Client: The target is a DUF3168 domain-containing protein from Holdemanella: MISESIYELLGQALDKKYDTYYLDQAPDDADCPYIQMYSIYDSPSQFKDCESGSFNLDVHVWHYRLDKRKEVANIMDDILRIAKQLKIEGHSVMCLCDGRRILVDNSTSTTYLHGVITLNFKYI

The starting nanobody, numbered sequentially, is: EVQLVESGGGLVQAGGSLRLFCAASGFAVDDYSIAWLRQAPGKRREWVALIFGSGRTYYADSVKDRFTISRDNAKNTVSLQMNSLKPEDTAIYFCARQSYFGQILWGQGTQVTVSS

The two are predicted to dock like this:
Amino acid sequence: MISESIYELLGQALDKKYDTYYLDQAPDDADCPYIQMYSIYDSPSQFKDCESGSFNLDVHVWHYRLDKRKEVANIMDDILRIAKQLKIEGHSVMCLCDGRRILVDNSTSTTYLHGVITLNFKYI
Amino acid sequence: EVQLVESGGGLVQAGGSLRLFCAASGFAVDDYSIAWLRQAPGKRREWVALIFGSGRTYYADSVKDRFTISRDNAKNTVSLQMNSLKPEDTAIYFCARQSYFGQILWGQGTQVTVSS
């Protein structure tokens, strides 16, 4: 599927620059900052035919330093920039930001900054 | 076909060293995060070391400063240098490509046994 190829290429591109984990597979003691890629199968998608469509992908950024809001924001900007540059042979791919936010996460003994950027990919 | 093949396991005395190799085919090792995990009898599989596409590394606390993960892009291999081995390092060691889509690509594993 083209959506799976876009997901794979994004993950590879981010992993060359940032510590990147998939799904729930980050160790409890992972160094920060790190990126977490959620499954494309949990995101909305629309297919116009077998070779075109759109889908959303949430990309997560985690940092243990609460004074690093600007760094988290910059990483999310970089995620969008990298996503906009993805190329798949034989297809036109466009990426827009559908939303972004930075939250404080207190769900563990370590308090984290949690950035979320929602990407929308369209391909023809 | 996409494949990982481990080698280099064996029997070694405590305090000794061993080097494991993971040969990848069907993909470039620098395009993915590659990990070593291990499983001792009766225990859960645990993270040992990971190398990211960037070349940055992660180590579990239990092996930090004793084990070194490295990547050879020309040979398309990842290796694990294990120094100062202890009996508790005895396990089956697996090479794994970090999961896309909820599927981890595993090797078959190689046995490491550290005698006291």
């Amino acid at each position: 599927m083209i959506s799976e190829s876009i997901y794979e290429l994004l993950g590879q591109a981010l992993d060359k620059k940032y510590d990147t984990y998939y799904l729930d597979q980050a160790p409890d003691d992972a160094d920060c900052p790190y990126i977490q890629m959620y499954s494309i199968y949990d995101s909305p998608s629309q297919f116009k035919d077998c070779e075109s469509g759109s889908f959303n992908l949430d990309v997560h950024v985690w940092h243990y330093r609460l004074d690093k809001r600007k760094e988290v924001a910059n990483i999310m900007d970089d995620i969008l920039r990298i996503a906009k540059q993805l190329k798949i042979e034989g297809h036109s791919v466009m990426c827009l930001c559908d939303g972004r936010r930075i939250l404080v996460d207190n769900s563990t003994s370590t308090t984290y900054l949690h950035g979320v950027i929602t990407l929308n990919f369209k391909y023809i | 076909e996409v494949q990982l093949v481990e080698s280099g396991g064996g029997l070694v005395q405590a305090g000794g060293s061993l080097r494991l190799f993971c040969a990848a085919s069907g993909f470039a090792v620098d395009d993915y995060s590659i990990a070593w995990l291990r499983q001792a009898p009766g225990k859960r599989r645990e993270w040992v070391a990971l190398i990211f596409g960037s070349g940055r590394t992660y180590y579990a606390d239990s092996v930090k400063d004793r084990f070194t993960i490295s990547r050879d892009n020309a040979k398309n291999t990842v290796s694990l240098q294990m120094n100062s081995l202890k009996p508790e390092d005895t396990a089956i060691y697996f090479c794994a490509r970090q999961s896309y889509f909820g599927q981890i690509l595993w090797g078959q594993g190689t046995q490491v046994t550290v005698s006291s």

Consultant: Every structure and binding outcome here is a computed prediction rather than a measurement.

Client: Which direction does predicted binding move with Y58W/S99H?

Consultant: Upward, making this the best design so far. In CDR2, W58 still rests on target P27 and D29, but now hydrogen-bonds to D29's backbone. In CDR3, H99 only grazes the target, much as serine does. Framework W47 gains contact with target Q25. The larger ring may cover this loop better, though neither mutation is tested alone.

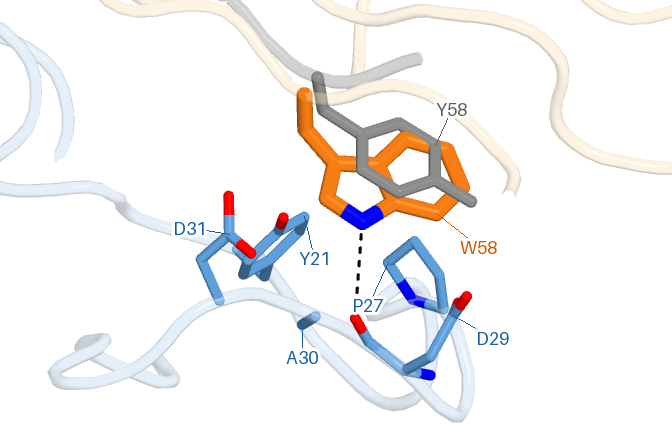
Y58W near target P27 and D29, with the old side chain gray, the new one orange and target residues blue. Here and below, any dashes link polar atoms that lie close in one sampled model; the discussion ignores those that don't recur across predictions.

Client: Is S54D/I104K a predicted gain or loss?

Consultant: Seemingly a large loss, with no reliable pose. Before mutation, CDR2's S54 pairs backbones with target D15, and CDR3's I104 leans on target Q25. Aspartate might be repelled by target D15 and D19, while lysine gives up a nonpolar contact.

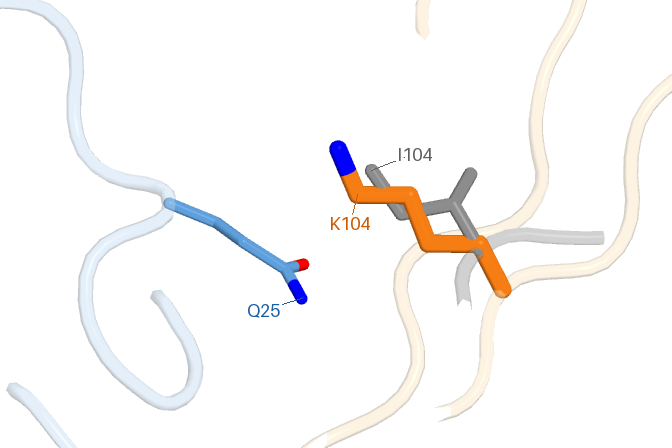
I104K overlaid on the earlier pose, near target Q25.

Client: True or false: D30Q/Y32K would boost predicted affinity.

Consultant: False; it stays about level, so we keep neither. In CDR1, Q30 loses the backbone hydrogen bond to target K16, and K32 merely touches Q12 where tyrosine bonds to E8 and Q12. New bonds from binder R97 and F101 to target E8 may compensate.

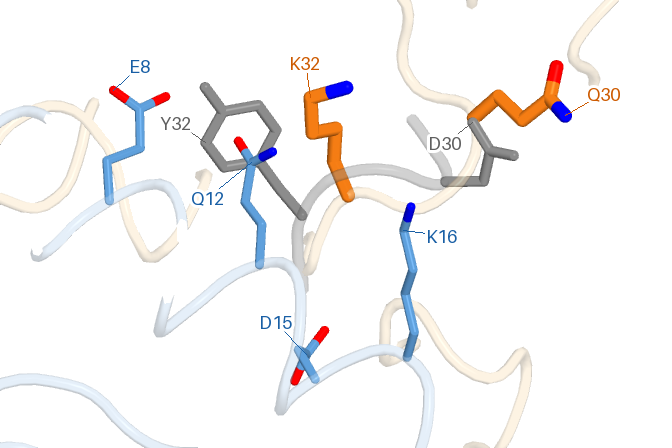
D30Q/Y32K near target E8, Q12 and K16.

Client: Where does S54K/F101K take predicted binding?

Consultant: Downward. K54 reaches further, touching target K17 and Y18 and forming a salt bridge with D19. But CDR3's K101 trades phenylalanine's packing on target E4 and Y7 for a backbone bond to E8, and binder W58 lets go of D29. Those losses may outweigh the salt bridge.

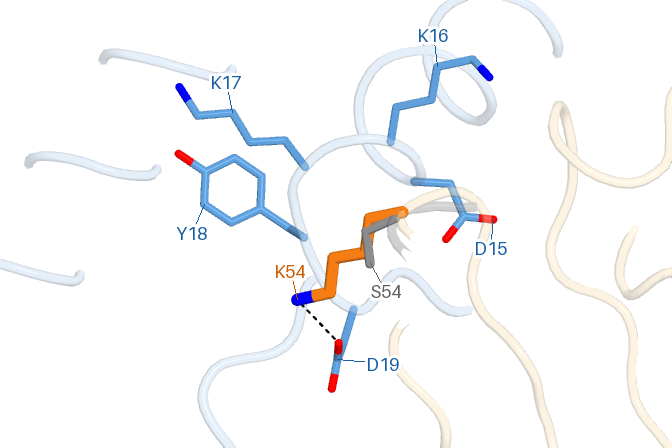
S54K beside target D15 through D19.

Client: Do the predictions make Y32F/F52T a gain or a loss?

Consultant: Apparently a large loss; no credible pose emerges. F32 lacks the hydroxyl for bonding to target E8 and Q12. In CDR2, threonine is probably too small to replace F52's ring against target D15, D19 and Y21.

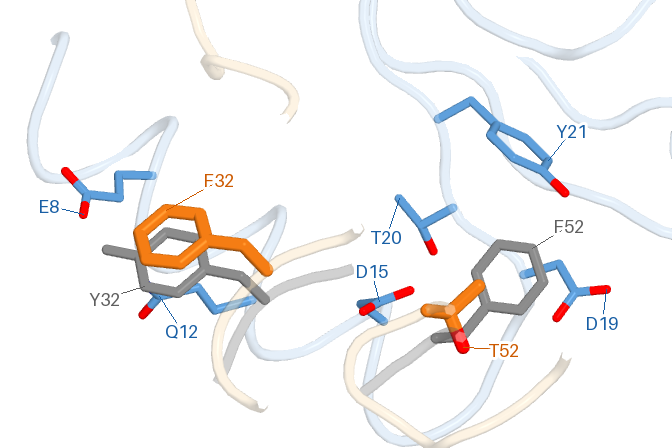
Y32F/F52T near target E8, Q12, D19 and Y21.

Client: True or false: D30T/L50G should raise affinity.

Consultant: False; predicted affinity falls sharply, and the pose is uncertain. D30 bonds to target K16 through backbone, while CDR2's L50 only brushes target Y21. These contacts explain little, though glycine might remove support for neighboring binder side chains.

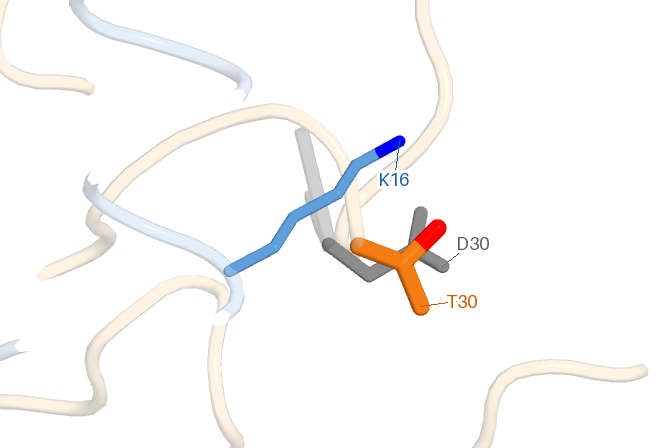
D30T near target K16.

Client: Which way is binding expected to go with S54A/Y100F?

Consultant: Far downward, with no dependable pose. Each mutation removes a hydroxyl. Yet S54 bonds to target D15 through backbone, and CDR3's Y100 packs on target Y7, E8 and Y22, roles the replacements could plausibly fill. The contacts leave this unexplained.

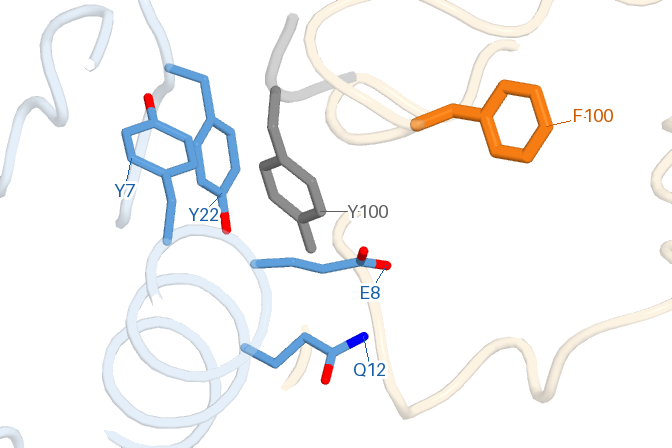
Y100F overlaid on the earlier pose, near target Y7, E8 and Y22.

Client: Is Y32D/G53P a modelled gain or loss?

Consultant: Seemingly a large loss. D32 abandons target E8 and Q12, perhaps repelled by the glutamate. In CDR2, P53 touches target D15 but loses glycine's backbone bond to it, consistent with proline lacking an amide hydrogen. CDR1's bonds to target K16 also disappear.

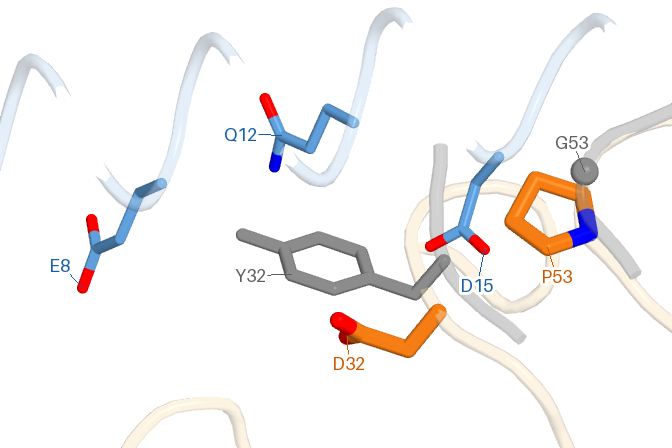
Y32D/G53P near target E8, Q12 and D15.

Client: True or false: S33K/L50Y would strengthen predicted binding.

Consultant: False; it weakens. Y50 packs on target Y21 and P27 and bonds to Q25's backbone. However, CDR1's K33 exchanges serine's bonds to target D15 for a bond to T20's backbone, and binder Q98 loses its own bond there. The longer side chains may crowd out existing partners.

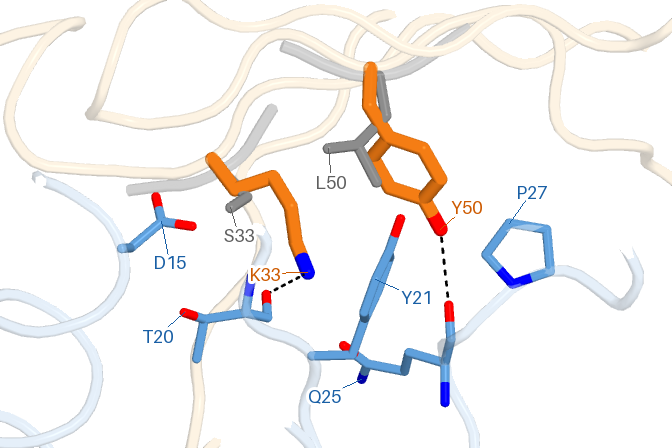
S33K/L50Y near target D15, T20, Y21 and P27.

Client: Which direction does computed binding move with S54Y/T57D?

Consultant: Strongly upward, and this becomes the best design so far. Y54 retains the backbone pairing with target D15, extends its packing from K16 to K17 and Y18, and hydrogen-bonds to D19. In CDR2, T57 hardly reaches target D31, and D57 has no steady contact. Tyrosine looks the likelier contributor, but is not isolated. Binder H99 now also lies against target Y7, E8, G11 and Y22.

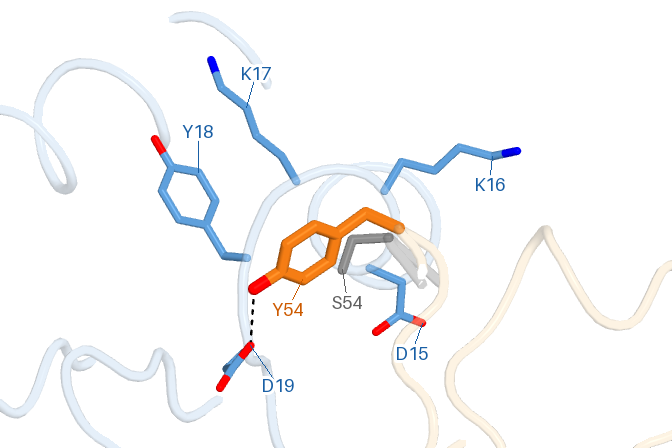
S54Y beside target D15 through D19.

Client: Would you expect a gain or a loss from F52Y/Q98D?

Consultant: A large predicted loss, without a convincing pose. F52 sits on target D19 and Y21, where an added hydroxyl may not fit. CDR3's Q98 bonds to target T20's backbone and packs on Y21 and Y22; aspartate is shorter and brings negative charge to an acidic surface.

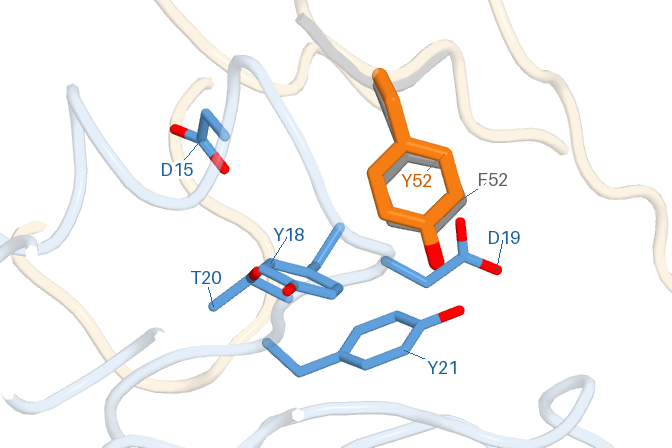
F52Y overlaid on the earlier pose, near target D19 and Y21.

Client: True or false: D30T/I104N would improve modelled affinity.

Consultant: False; it goes down. T30 loses the backbone bond to target K16, and neighboring binder D31 loses its salt bridge to that lysine. N104 gives up only a faint contact with target L23, so the weakened hold on K16 seems the likelier cause.

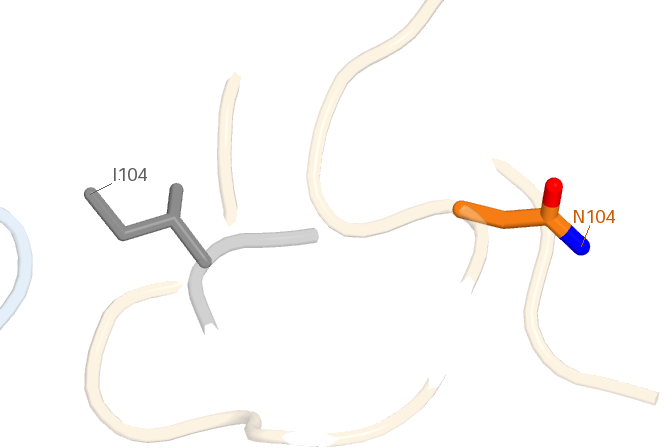
I104N with the old binder overlaid on the new pose and no target residue close enough to draw.

Client: How does predicted binding shift with F52W/G102Y?

Consultant: Steeply downward. W52 keeps target D19 and Y21 and adds a bond to T20's backbone. CDR3's Y102 reaches target Y41, whereas glycine skims E8 and L23. Meanwhile binder D31 leaves target Q12, and W47 leaves Y21. The added bulk may disturb the overall fit despite the new contacts.

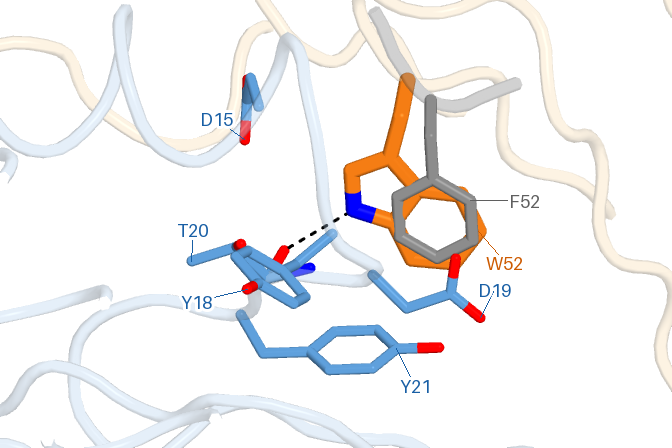
F52W near target D19, T20 and Y21.

Client: Is H99K/Q103K a computed gain or loss?

Consultant: Seemingly a large loss. H99 packs on target Y7, E8, G11 and Y22 and hydrogen-bonds to E8, while K99 scarcely meets E8. CDR3's K103 loses only a marginal contact with target L23. A flexible positive side chain appears a poor substitute for the compact ring.

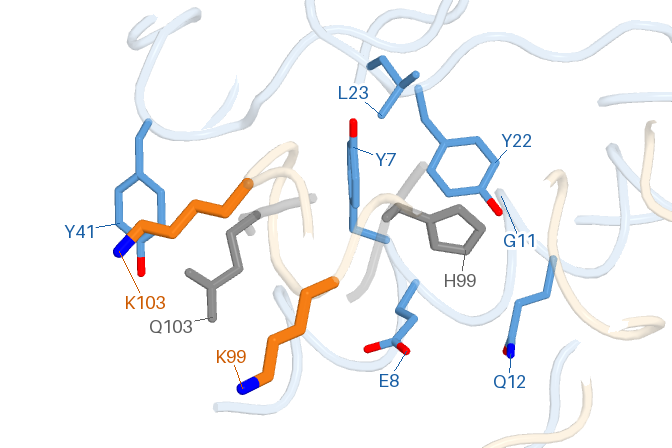
H99K/Q103K near target Y7, E8, Y22 and L23.

Client: True or false: Y54S/H99S is predicted to boost affinity.

Consultant: False; it declines. S54 keeps target D15 and K16 but loses K17, Y18 and D19. S99 surrenders histidine's packing and its bond to target E8. Restoring both serines suggests that at least one of these rings matters, without showing which.

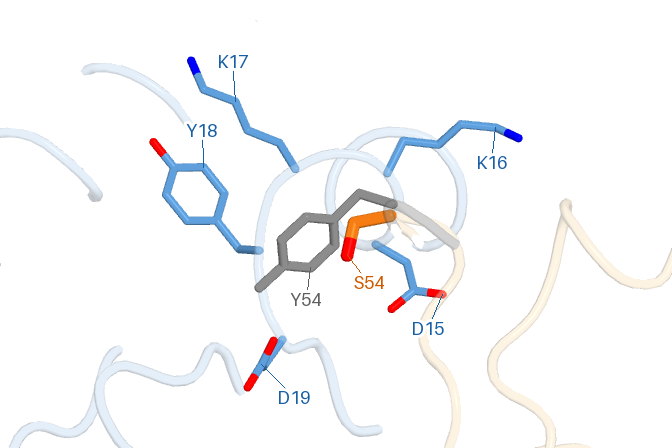
Y54S beside target D15 through D19.

Client: Which direction does Q98W/H99K send predicted binding?

Consultant: Far downward, with no trustworthy pose. The pair replaces the residues bonding to target T20 and E8. K99 still allows a pose alongside K103, so bulky W98 may be the additional obstacle, crowding target Y21 and Y22.

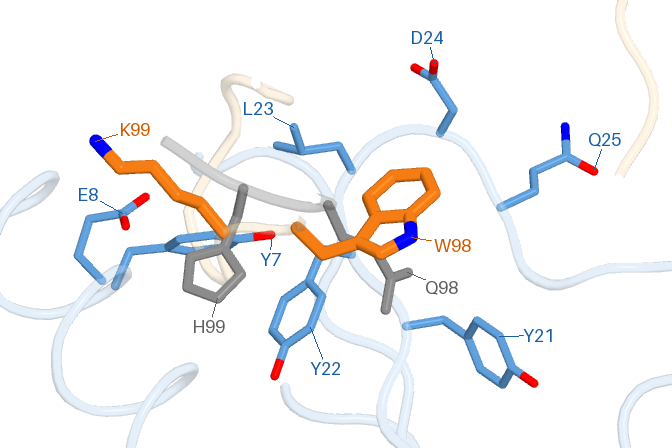
Q98W/H99K overlaid on the earlier pose, near target E8, Y21 and Y22.

Client: Which design is best overall?

Consultant: The candidate carrying S54Y/T57D/Y58W/S99H, predicted to bind far better than the start, with a confidently modelled interface: EVQLVESGGGLVQAGGSLRLFCAASGFAVDDYSIAWLRQAPGKRREWVALIFGYGRDWYADSVKDRFTISRDNAKNTVSLQMNSLKPEDTAIYFCARQHYFGQILWGQGTQVTVSS

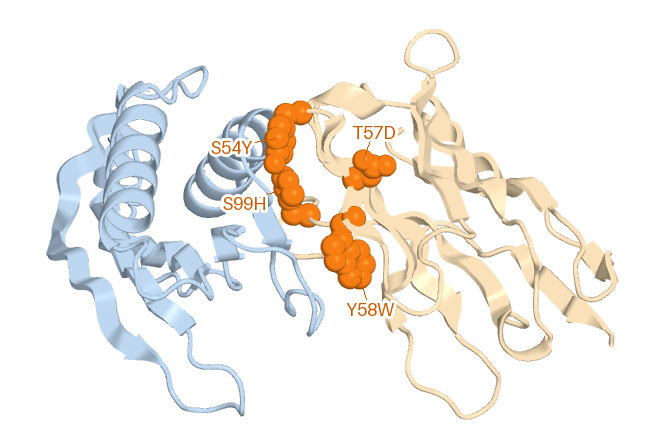
The final complex, with the target pale blue, the binder pale orange and side chains changed from the start as orange spheres.

Client: What does this target want from a binder?

Consultant: The predictions favor rings at binder positions 54, 58 and 99: tyrosine across target K16 to D19, tryptophan on P27 and D29, and histidine against Y7, E8 and Y22. They favor keeping phenylalanine at 52 on target Y21, glutamine at 98 for T20's backbone, and small S33 and G53 beside D15. Binder D30 and D31 hold target K16, while R97 pairs with E8.

They disfavor resizing 52 or 98, proline at 53, and aspartate at 32 or 54. Adding lysine never improves a candidate, despite the acidic surface. Because mutations come in pairs, these individual preferences remain inferences.